How does a small protein hold a surface where oily and polar groups sit side by side? Covering a hydrocarbon side chain is usually favorable, but covering an amide or a charge strips away water that something must replace. That is the problem at this site, a patch of helices and loops on a bacterial protein containing the catalytic N-terminal domain of pyrroline-5-carboxylate reductase.

Here is the target: MAKISIFGGRGMIGSQIAKLFARCGNEIDIIGRDYDGHELGNIVVLAVKFPDLAPLVETHGKHFAGKIVIDITNPISFANLDELLVPQGTSNAEILAGKLLQSQVVKGFNINFSDSLATCQVKGNPASLLFASDSQEAKQAIFAALANSGAKLVDAGKLQRARLLESAGLLLINLAVSGQIQRDGGLVII

And here is our starting minibinder, 94 residues long: SDEKRTYRIDADDFDDEVIFEAFDYFVVLLLEGDRARVTLIDTVGNYISAVKKVDKKEREAGKLELDIDGEDEKYKLKAKLDGDKLVVTLTKKN

Modelled complex:
């Protein structure tokens, strides 16, 4: 059993992540805009929209020291669905890790639609939850917290691979916009 | 108090797809044969959609109206040919 603190946990995707961890027997701490500085769980999920991420880190980042921090965002602009908002040769998760030097940053959940998290299924296959991080300890703690989820938990490698996960997120959003993926769809590792 | 966003496009530029941004979503209207699909999707994978069969009267009138209901969010899309413009309005119900 772990304690999971979820910023944005009342939003659509954040609430599904909260319910997923809760179904696995974890304690859930839902955090909105009114965070009072209380002690966070050992796993912190930043289920906020990409433009809100930098202000959240500036205001509350000191409370993440010693915590596993999961970045679920896709750095995407409505103005250009062919490019990510981060420079070539990096990722939002790597930038976040540079700002949170005392945290174990993990990229995850950014390629899963909320309906797939609700059921942990994609068209009769276990949903695939991919996590990238330079911390093996953080990935193992997340896998332990999700052991009974029914999902396929995938170690995607070092945090540099967040570049690939963010690109995959952009691709999946494009496929959803063009109607080629429905709300119960997604990528699966078989 | 409901909120509205209106988007206008030349009818000659319409190829069965309209994409615009409103309320922190990509808003996508697709005409697929005799059906219309509206999708609201954001940058973190929140996805609300609805599909409606477009009947003959709506097609002949150049009008479409469709409710898009999520768990805590409710929207209505209206699309209308008005001269040489396609006018698309998304209303957020509050």
């Amino acid at each position: 059993m772990a304690k999971i603190s979820i910023f944005g946990g009342r939003g659509m995707i954040g609430s599904q992540i909260a319910k997923l961890f809760a179904r696995c027997g974890n304690e859930i701490d839902i955090i909105g805009r009114d965070y009072d500085g209380h002690e966070l769980g050992n796993i912190v999920v930043l289920a906020v929209k990409f433009p809100d991420l930098a202000p959240l880190v500036e205001t509350h980042g000191k409370h993440f020291a010693g915590k596993i921090v999961i970045d679920i965002t896709n750095p995407i602009s409505f103005a250009n669905l062919d490019e990510l908002l981060v420079p070539q040769g990096t990722s939002n998760a790597e930038i976040l890790a540079g700002k949170l030097l005392q945290s174990q940053v993990v990229k995850g959940f950014n390629i899963n639609f909320s309906d797939s998290l609700a059921t942990c299924q994609v068209k009769g296959n276990p949903a695939s939850l991919l996590f990238a991080s330079d911390s093996q300890e953080a990935k193992q703690a997340i896998f332990a917290a999700l052991a009974n989820s029914g999902a396929k938990l995938v170690d995607a490698g070092k945090l540099q691979r967040a570049r690939l996960l963010e690109s995959a997120g952009l691709l999946l959003i494009n496929l959803a916009v063009s109607g080629q993926i429905q709300r119960d769809g997604g990528l699966v590792i078989i | 108090s409901d909120e509205k966003r209106t988007y206008r496009i030349d009818a000659d530029d319409f190829d069965d797809e309209v994409i615009f941004e409103a309320f922190d979503y990509f808003v996508v209207l697709l005409l697929e044969g005799d059906r219309a699909r509206v999708t609201l999707i954001d940058t973190v994978g929140n996805y609300i959609s609805a599909v409606k069969k477009v009947d003959k009267k709506e097609r002949e009138a150049g009008k479409l109206e469709l409710d898009i209901d999520g768990e805590d969010e409710k929207y209505k899309l209206k699309a209308k040919l008005d001269g040489d413009k396609l006018v698309v309005t998304l209303t957020k119900k509050n």

Every structure and outcome here comes from computation, so better and worse refer to predicted interfaces rather than measured affinities.

The binder presents a set of strands and their connecting loops. Its Phe26 lies against the target's Phe78 and nearby residues, its Val44 meets the target's Ile13 and Lys49, and its Tyr47 rests by the target's Ala176, Gln182 and Arg183. Each mutant is built on the running best and compared with it, and every substitution is in the binder.

We begin with Y47F, and with it the binder is predicted to grip the target better. Tyr47, on the fifth strand, makes a hydrogen bond to the backbone of the target's Ile181. Phenylalanine gives that up but keeps Ala176, Gln182 and Arg183, adds Phe113, and bonds to Arg183 through its own backbone. The ring apparently matters more here than the hydroxyl. We carry Y47F forward.

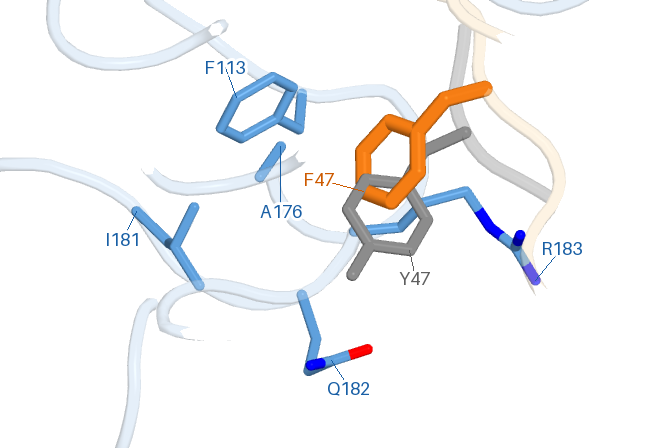
Y47F beside the target's Phe113, Ala176 and Ile181 to Arg183, with the old side chain gray, the new one orange and target residues blue. Throughout, dashed lines are the polar contacts of just the one model drawn; only those that persist from model to model count as bonds in the text.

In terms of predicted binding, F47D makes the binder far inferior to the running best. No reliable bound arrangement emerges, so we cannot read new contacts. Plausibly, a short carboxylate cannot replace a ring against the target's Phe113 and Ala176, and is costly to take out of water, even with Arg183 nearby. Phe47 stays.

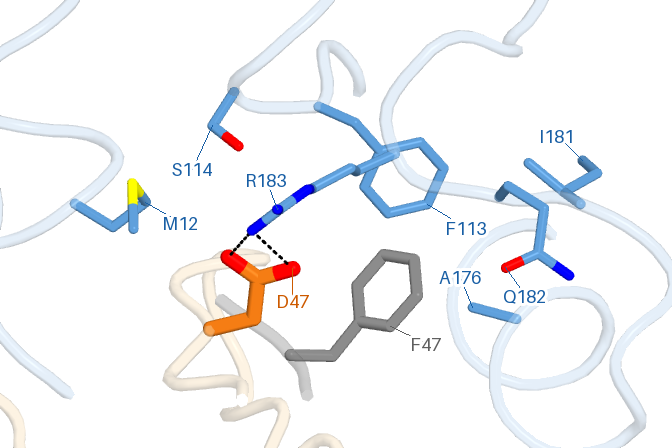
F47D, with target residues including Phe113, Ala176, Gln182 and Arg183.

If F26W/D42E/T43G/F47L is made, binding is likely to be comparable. Trp26 retains only the target's Phe78, and Leu47 only Arg183. Glu42 stays against Lys49, trading the salt bridge for a hydrogen bond to the Phe50 backbone, while Gly43 loses threonine's hydrogen bonds to Phe50 and Asn74. Meanwhile, the binder's Val44 moves from the target's Ile13 toward Ile111, Asn112 and Phe113. That may offset the losses, though we cannot separate the four effects. None is kept.

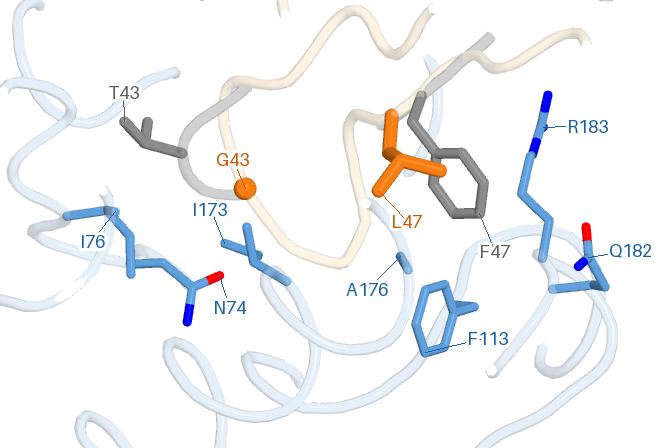
F47L and T43G, with target residues including Asn74, Ile76, Phe113 and Arg183.

Following F47K, the binder is expected to bind less tightly. Lysine still reaches the target's Phe113, makes a salt bridge with Asp115, and forms hydrogen bonds involving Ser114 and Gln182. But the binder shifts, and the ring's contacts with Ala176 and Arg183 disappear. Exposed polar interactions seem a poor exchange for that broad nonpolar surface, so we keep phenylalanine.

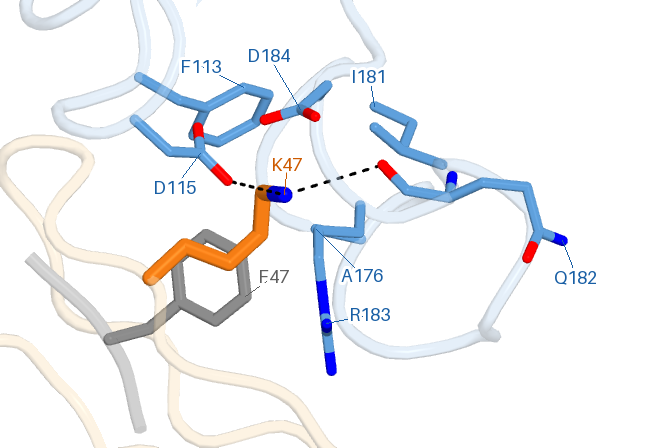
F47K among target residues including Phe113, Asp115, Gln182 and Arg183.

With T43H, the modelled grip is worse. Thr43, on the fourth strand, has hydrogen bonds to the target's Asn74 and the backbone of Phe50. Histidine keeps those to Asn74, exchanges the Phe50 bond for one to the Ile76 backbone, and adds contact with Pro51 and Phe78. Next door, however, the binder's Asp42 loses its salt bridge to the target's Lys49. Accommodating the larger ring may cost more than it earns, and Thr43 remains.

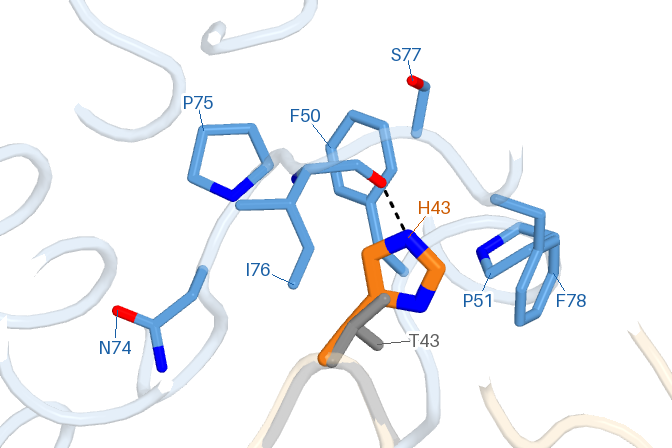
T43H with the target's Phe50, Pro51 and the segment from Asn74 to Phe78.

As for F26A, it presumably makes the binder superior to the running best in binding. Phe26, on the third strand, touches the target's Ile76, Ser77, Phe78 and Leu81, whereas alanine reaches only Phe78. Elsewhere, the binder's Ile19 gains Asn80 and its Thr43 gains Phe78. One reading is that a methyl group lets this target loop settle against the surrounding binder surface. F26A joins Y47F in the running best.

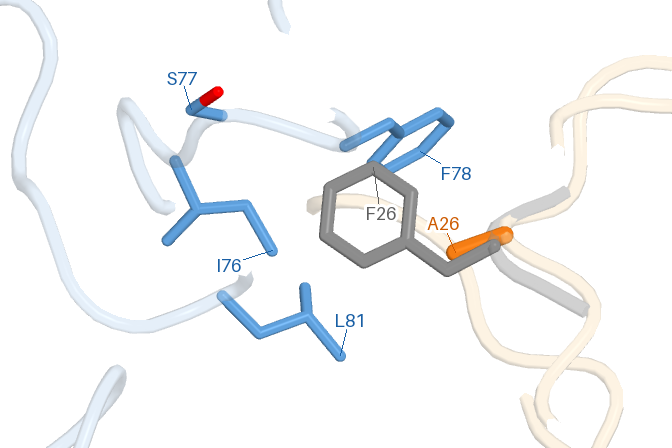
F26A facing the target's Ile76, Ser77, Phe78 and Leu81.

If we make V44S, binding is likely to be poorer. Val44 sits in the loop between the fourth and fifth strands, now against the target's Ile13, Ile72 and Thr73. Serine retains only Ile13, and the binder's Asp24 loses a backbone hydrogen bond to Lys49. A small hydroxyl side chain probably covers too little of this largely nonpolar surface. We keep valine.

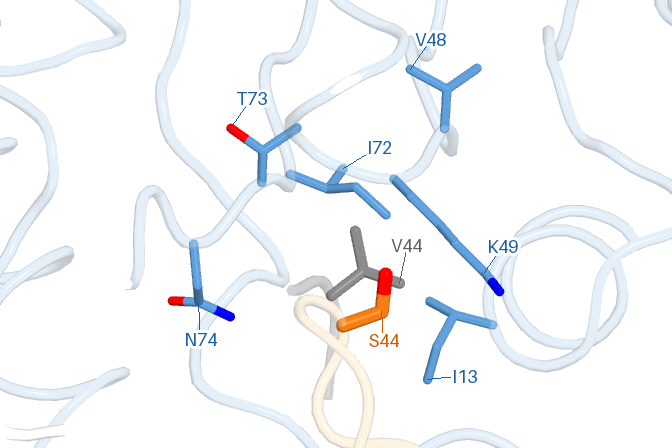
V44S with target residues including Ile13, Lys49, Ile72 and Thr73.

Following E32Y, the binder should, by prediction, bind about as tightly as the running best. Glu32, on the third strand, only grazes the target's Ser178, and tyrosine finds no lasting partner. An aromatic ring presumably offers little without a surface to lie against. The substitution is left behind.

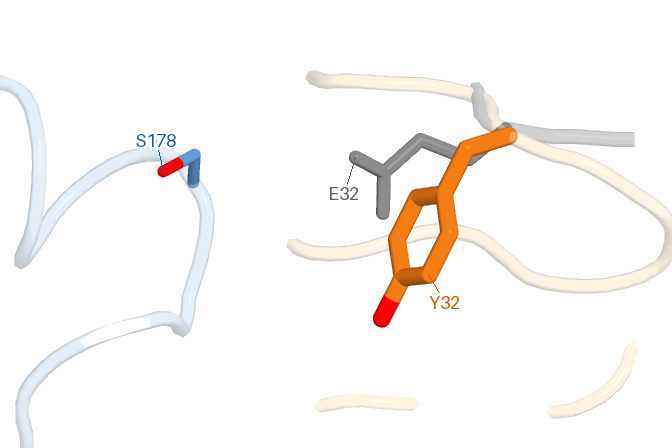
E32Y and the target's Ser178.

With F23Q, the binder is predicted to grip worse. Phe23 is a loop residue that just brushes the target's Lys49, and glutamine makes no persistent contact. The neighboring Asp24 swaps its backbone hydrogen bond to Lys49 for a salt bridge. These small differences do not readily explain the decline, and Phe23 stays.

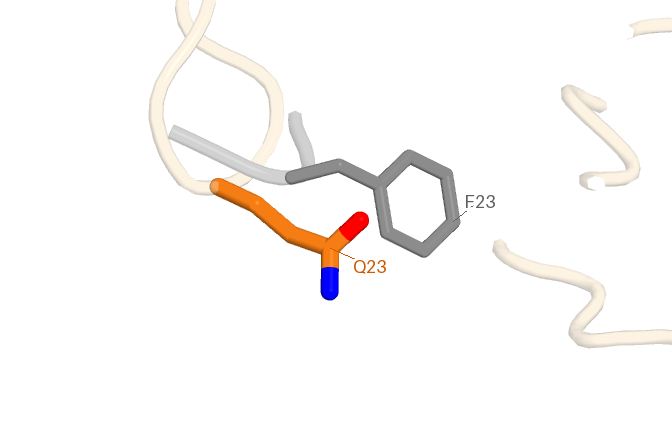
F23Q, with no target residue near enough to be drawn.

In terms of binding, R37Q presumably leaves the binder inferior to the running best. Arg37, on the fourth strand, lies along the target's Ser178 and Gly179 at the end of a helix. Glutamine instead makes hydrogen bonds to the backbone of Ala176 and Val177, while the binder's Leu30 picks up Ser178. Arginine's reach and positive charge may suit a helix end, where carbonyl oxygens are exposed, better than a neutral amide does. We retain it.

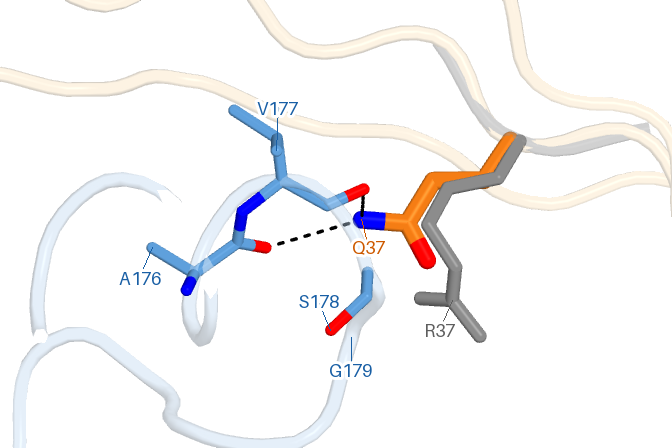
R37Q beside the target's Ala176, Val177, Ser178 and Gly179.

If F23L is made, binding is likely to be poorer. Leucine, like glutamine, loses the glancing contact with the target's Lys49, so being hydrophobic is apparently not enough here. The phenyl ring may support the shape of the binder's own loop, although the interface contacts cannot establish that. Phe23 is kept.

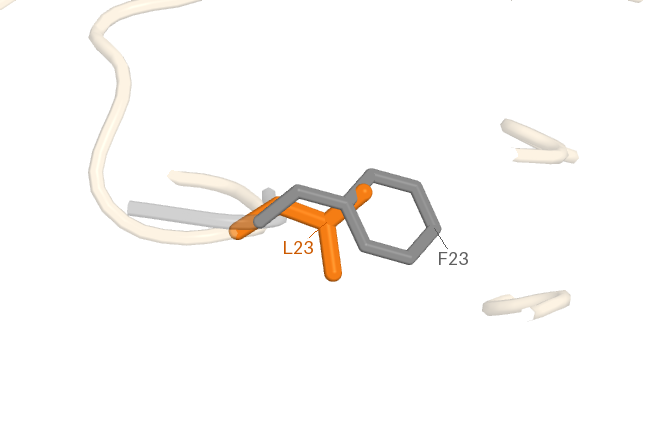
F23L, shown without target residues because none is close enough.

Following I41V, we expect binding about as tight as that of the running best. Both side chains reach from the fourth strand to the target's Ile173. Valine is one carbon smaller but still branched and nonpolar, which seems sufficient. With no gain, we stay with isoleucine.

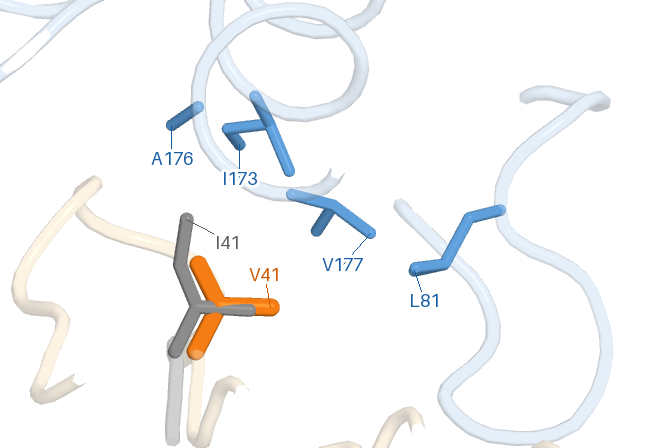
I41V with the target's Leu81, Ile173, Ala176 and Val177.

With R37M/I41T/N46V/E73K, the predicted grip is far worse. Met37 keeps the target's Gly179 but loses Ser178, and Thr41 scarcely reaches Ile173 and Phe78. Val46 still meets Met12 and Ile13, without asparagine's hydrogen bond to the Ile13 backbone. Binder position 73 has no regular target contact before or after. The binder's Thr43 and Val44 also lose contacts. Several weakened interactions may add up, but we cannot single out a cause, and all four substitutions are dropped.

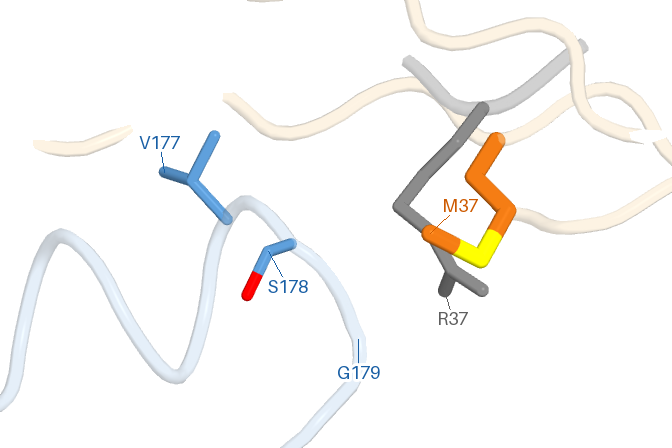
R37M beside the target's Val177, Ser178 and Gly179.

For predicted binding, A26L makes the binder far inferior to the running best. Leucine touches the target's Phe78, just as alanine does. Yet the binder's Ile19 loses Asn80, Asp24 loses Lys49 and Arg37 loses Ser178, while new contacts appear with Gln182, Ser114 and Met12. Size alone is an incomplete explanation, since phenylalanine served here earlier and tryptophan appeared in a neutral combination. Leucine's branched shape may sit awkwardly against this loop. Ala26 stays.

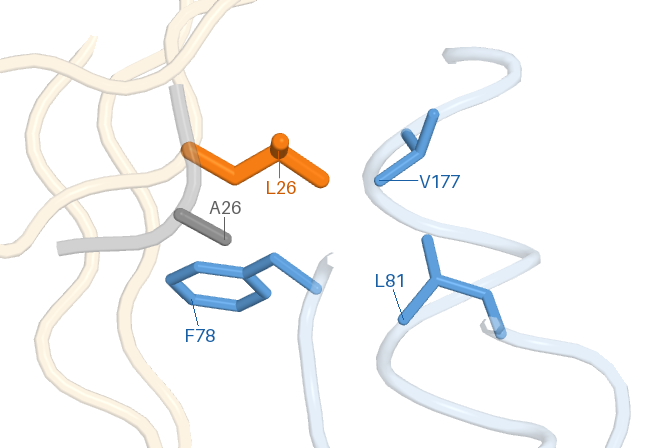
A26L with the target's Phe78, Leu81 and Val177.

If E17R/V44F/N46G/F47W is made, binding is likely to be better. The binder shifts, and Phe44 leaves valine's partners for a pocket formed by the target's Asn74, Ile111, Asn112, Phe113, Gly169, Leu172 and Ile173, with a backbone-to-backbone hydrogen bond to Ser114. Trp47 keeps phenylalanine's contacts and adds Ile181. On the second strand, where Glu17 had no steady partner, arginine bonds to Asn174 and the Asn80 backbone. Gly46 gives up Met12 and Ile13, and the binder's Asp24 leaves Lys49. Burying two rings around Phe113 is an attractive explanation, but no substitution is tested alone. All four go forward.

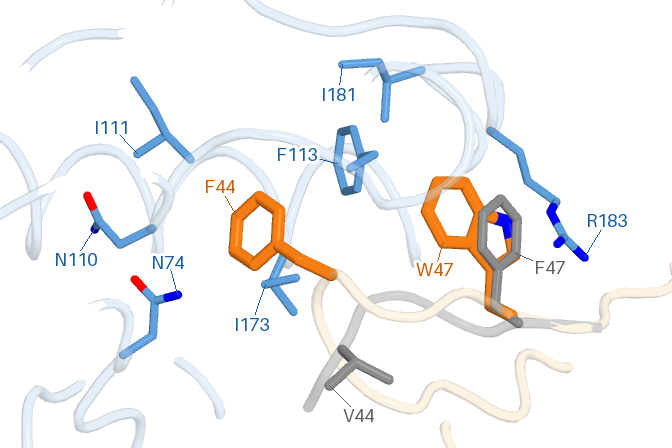
V44F and F47W, with the old binder laid onto the new pose, among target residues including Asn74, Ile111, Phe113, Ile173, Ile181 and Arg183.

Following E21R/E32D/T43H/W47I, the binder is predicted to bind far less tightly. Ile47 retains the target's Phe113 and Arg183 but loses Ala176, Ile181 and Gln182. Arg21 makes fuller contact with Phe78 than glutamate did, His43 adds Phe50 and bonds to the Asn74 and Ile76 backbones, and Asp32 has no stable contact. The binder shifts again, and its Arg17 loses both hydrogen bonds. Losing the indole and repeating T43H are both plausible contributors, though their shares are unknown. We keep none of these.

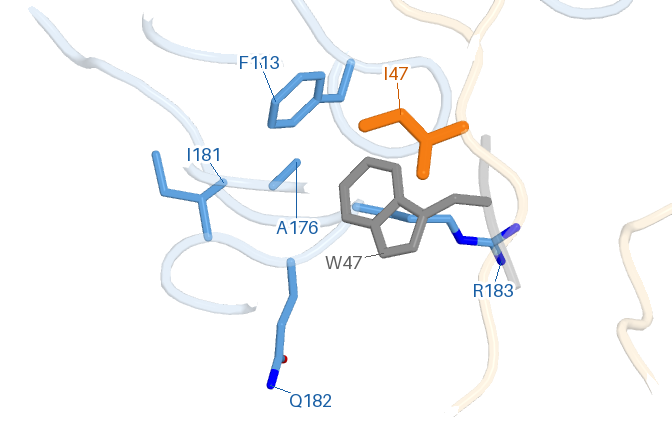
W47I with the target's Phe113, Ala176, Ile181, Gln182 and Arg183.

The overall best therefore carries E17R/F26A/V44F/N46G/Y47W relative to the start. Its modelled interface is confident, and its predicted binding is far better than where we began.

Here is its sequence: SDEKRTYRIDADDFDDRVIFEAFDYAVVLLLEGDRARVTLIDTFGGWISAVKKVDKKEREAGKLELDIDGEDEKYKLKAKLDGDKLVVTLTKKN

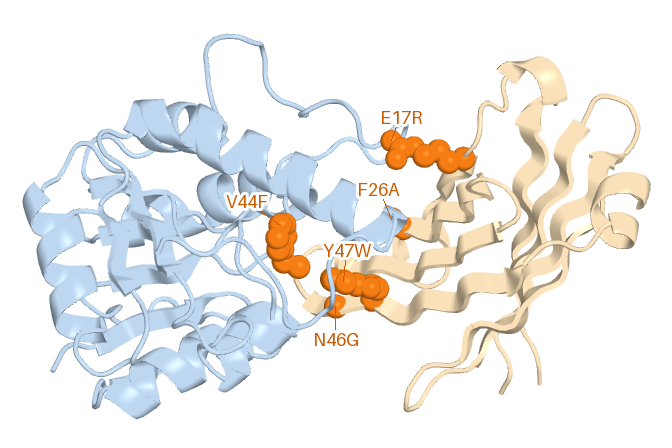
The whole final complex, with the target pale blue, the binder pale orange, and side chains that differ from the start as orange spheres.

So what does this target want? The predictions favor an aromatic ring at binder position 47, against the target's Phe113, Ala176 and Arg183, and a nonpolar side chain at 44. The best combination uses tryptophan and phenylalanine, respectively, with glycine at 46 and an arginine at 17 reaching the target's Asn80 and Asn174. They favor alanine at 26 facing the target's Phe78, isoleucine or valine at 41 against Ile173, and arginine at 37 by Ser178 and Gly179. Binder Phe23 is worth preserving despite its minimal contact.

They disfavor aspartate or lysine at 47, serine at 44, leucine at 26, histidine at 43 and glutamine at 37. In these models, an extra hydrogen bond or salt bridge is no guarantee of improvement, so judge each side chain by what happens to its neighbors' contacts as well as its own.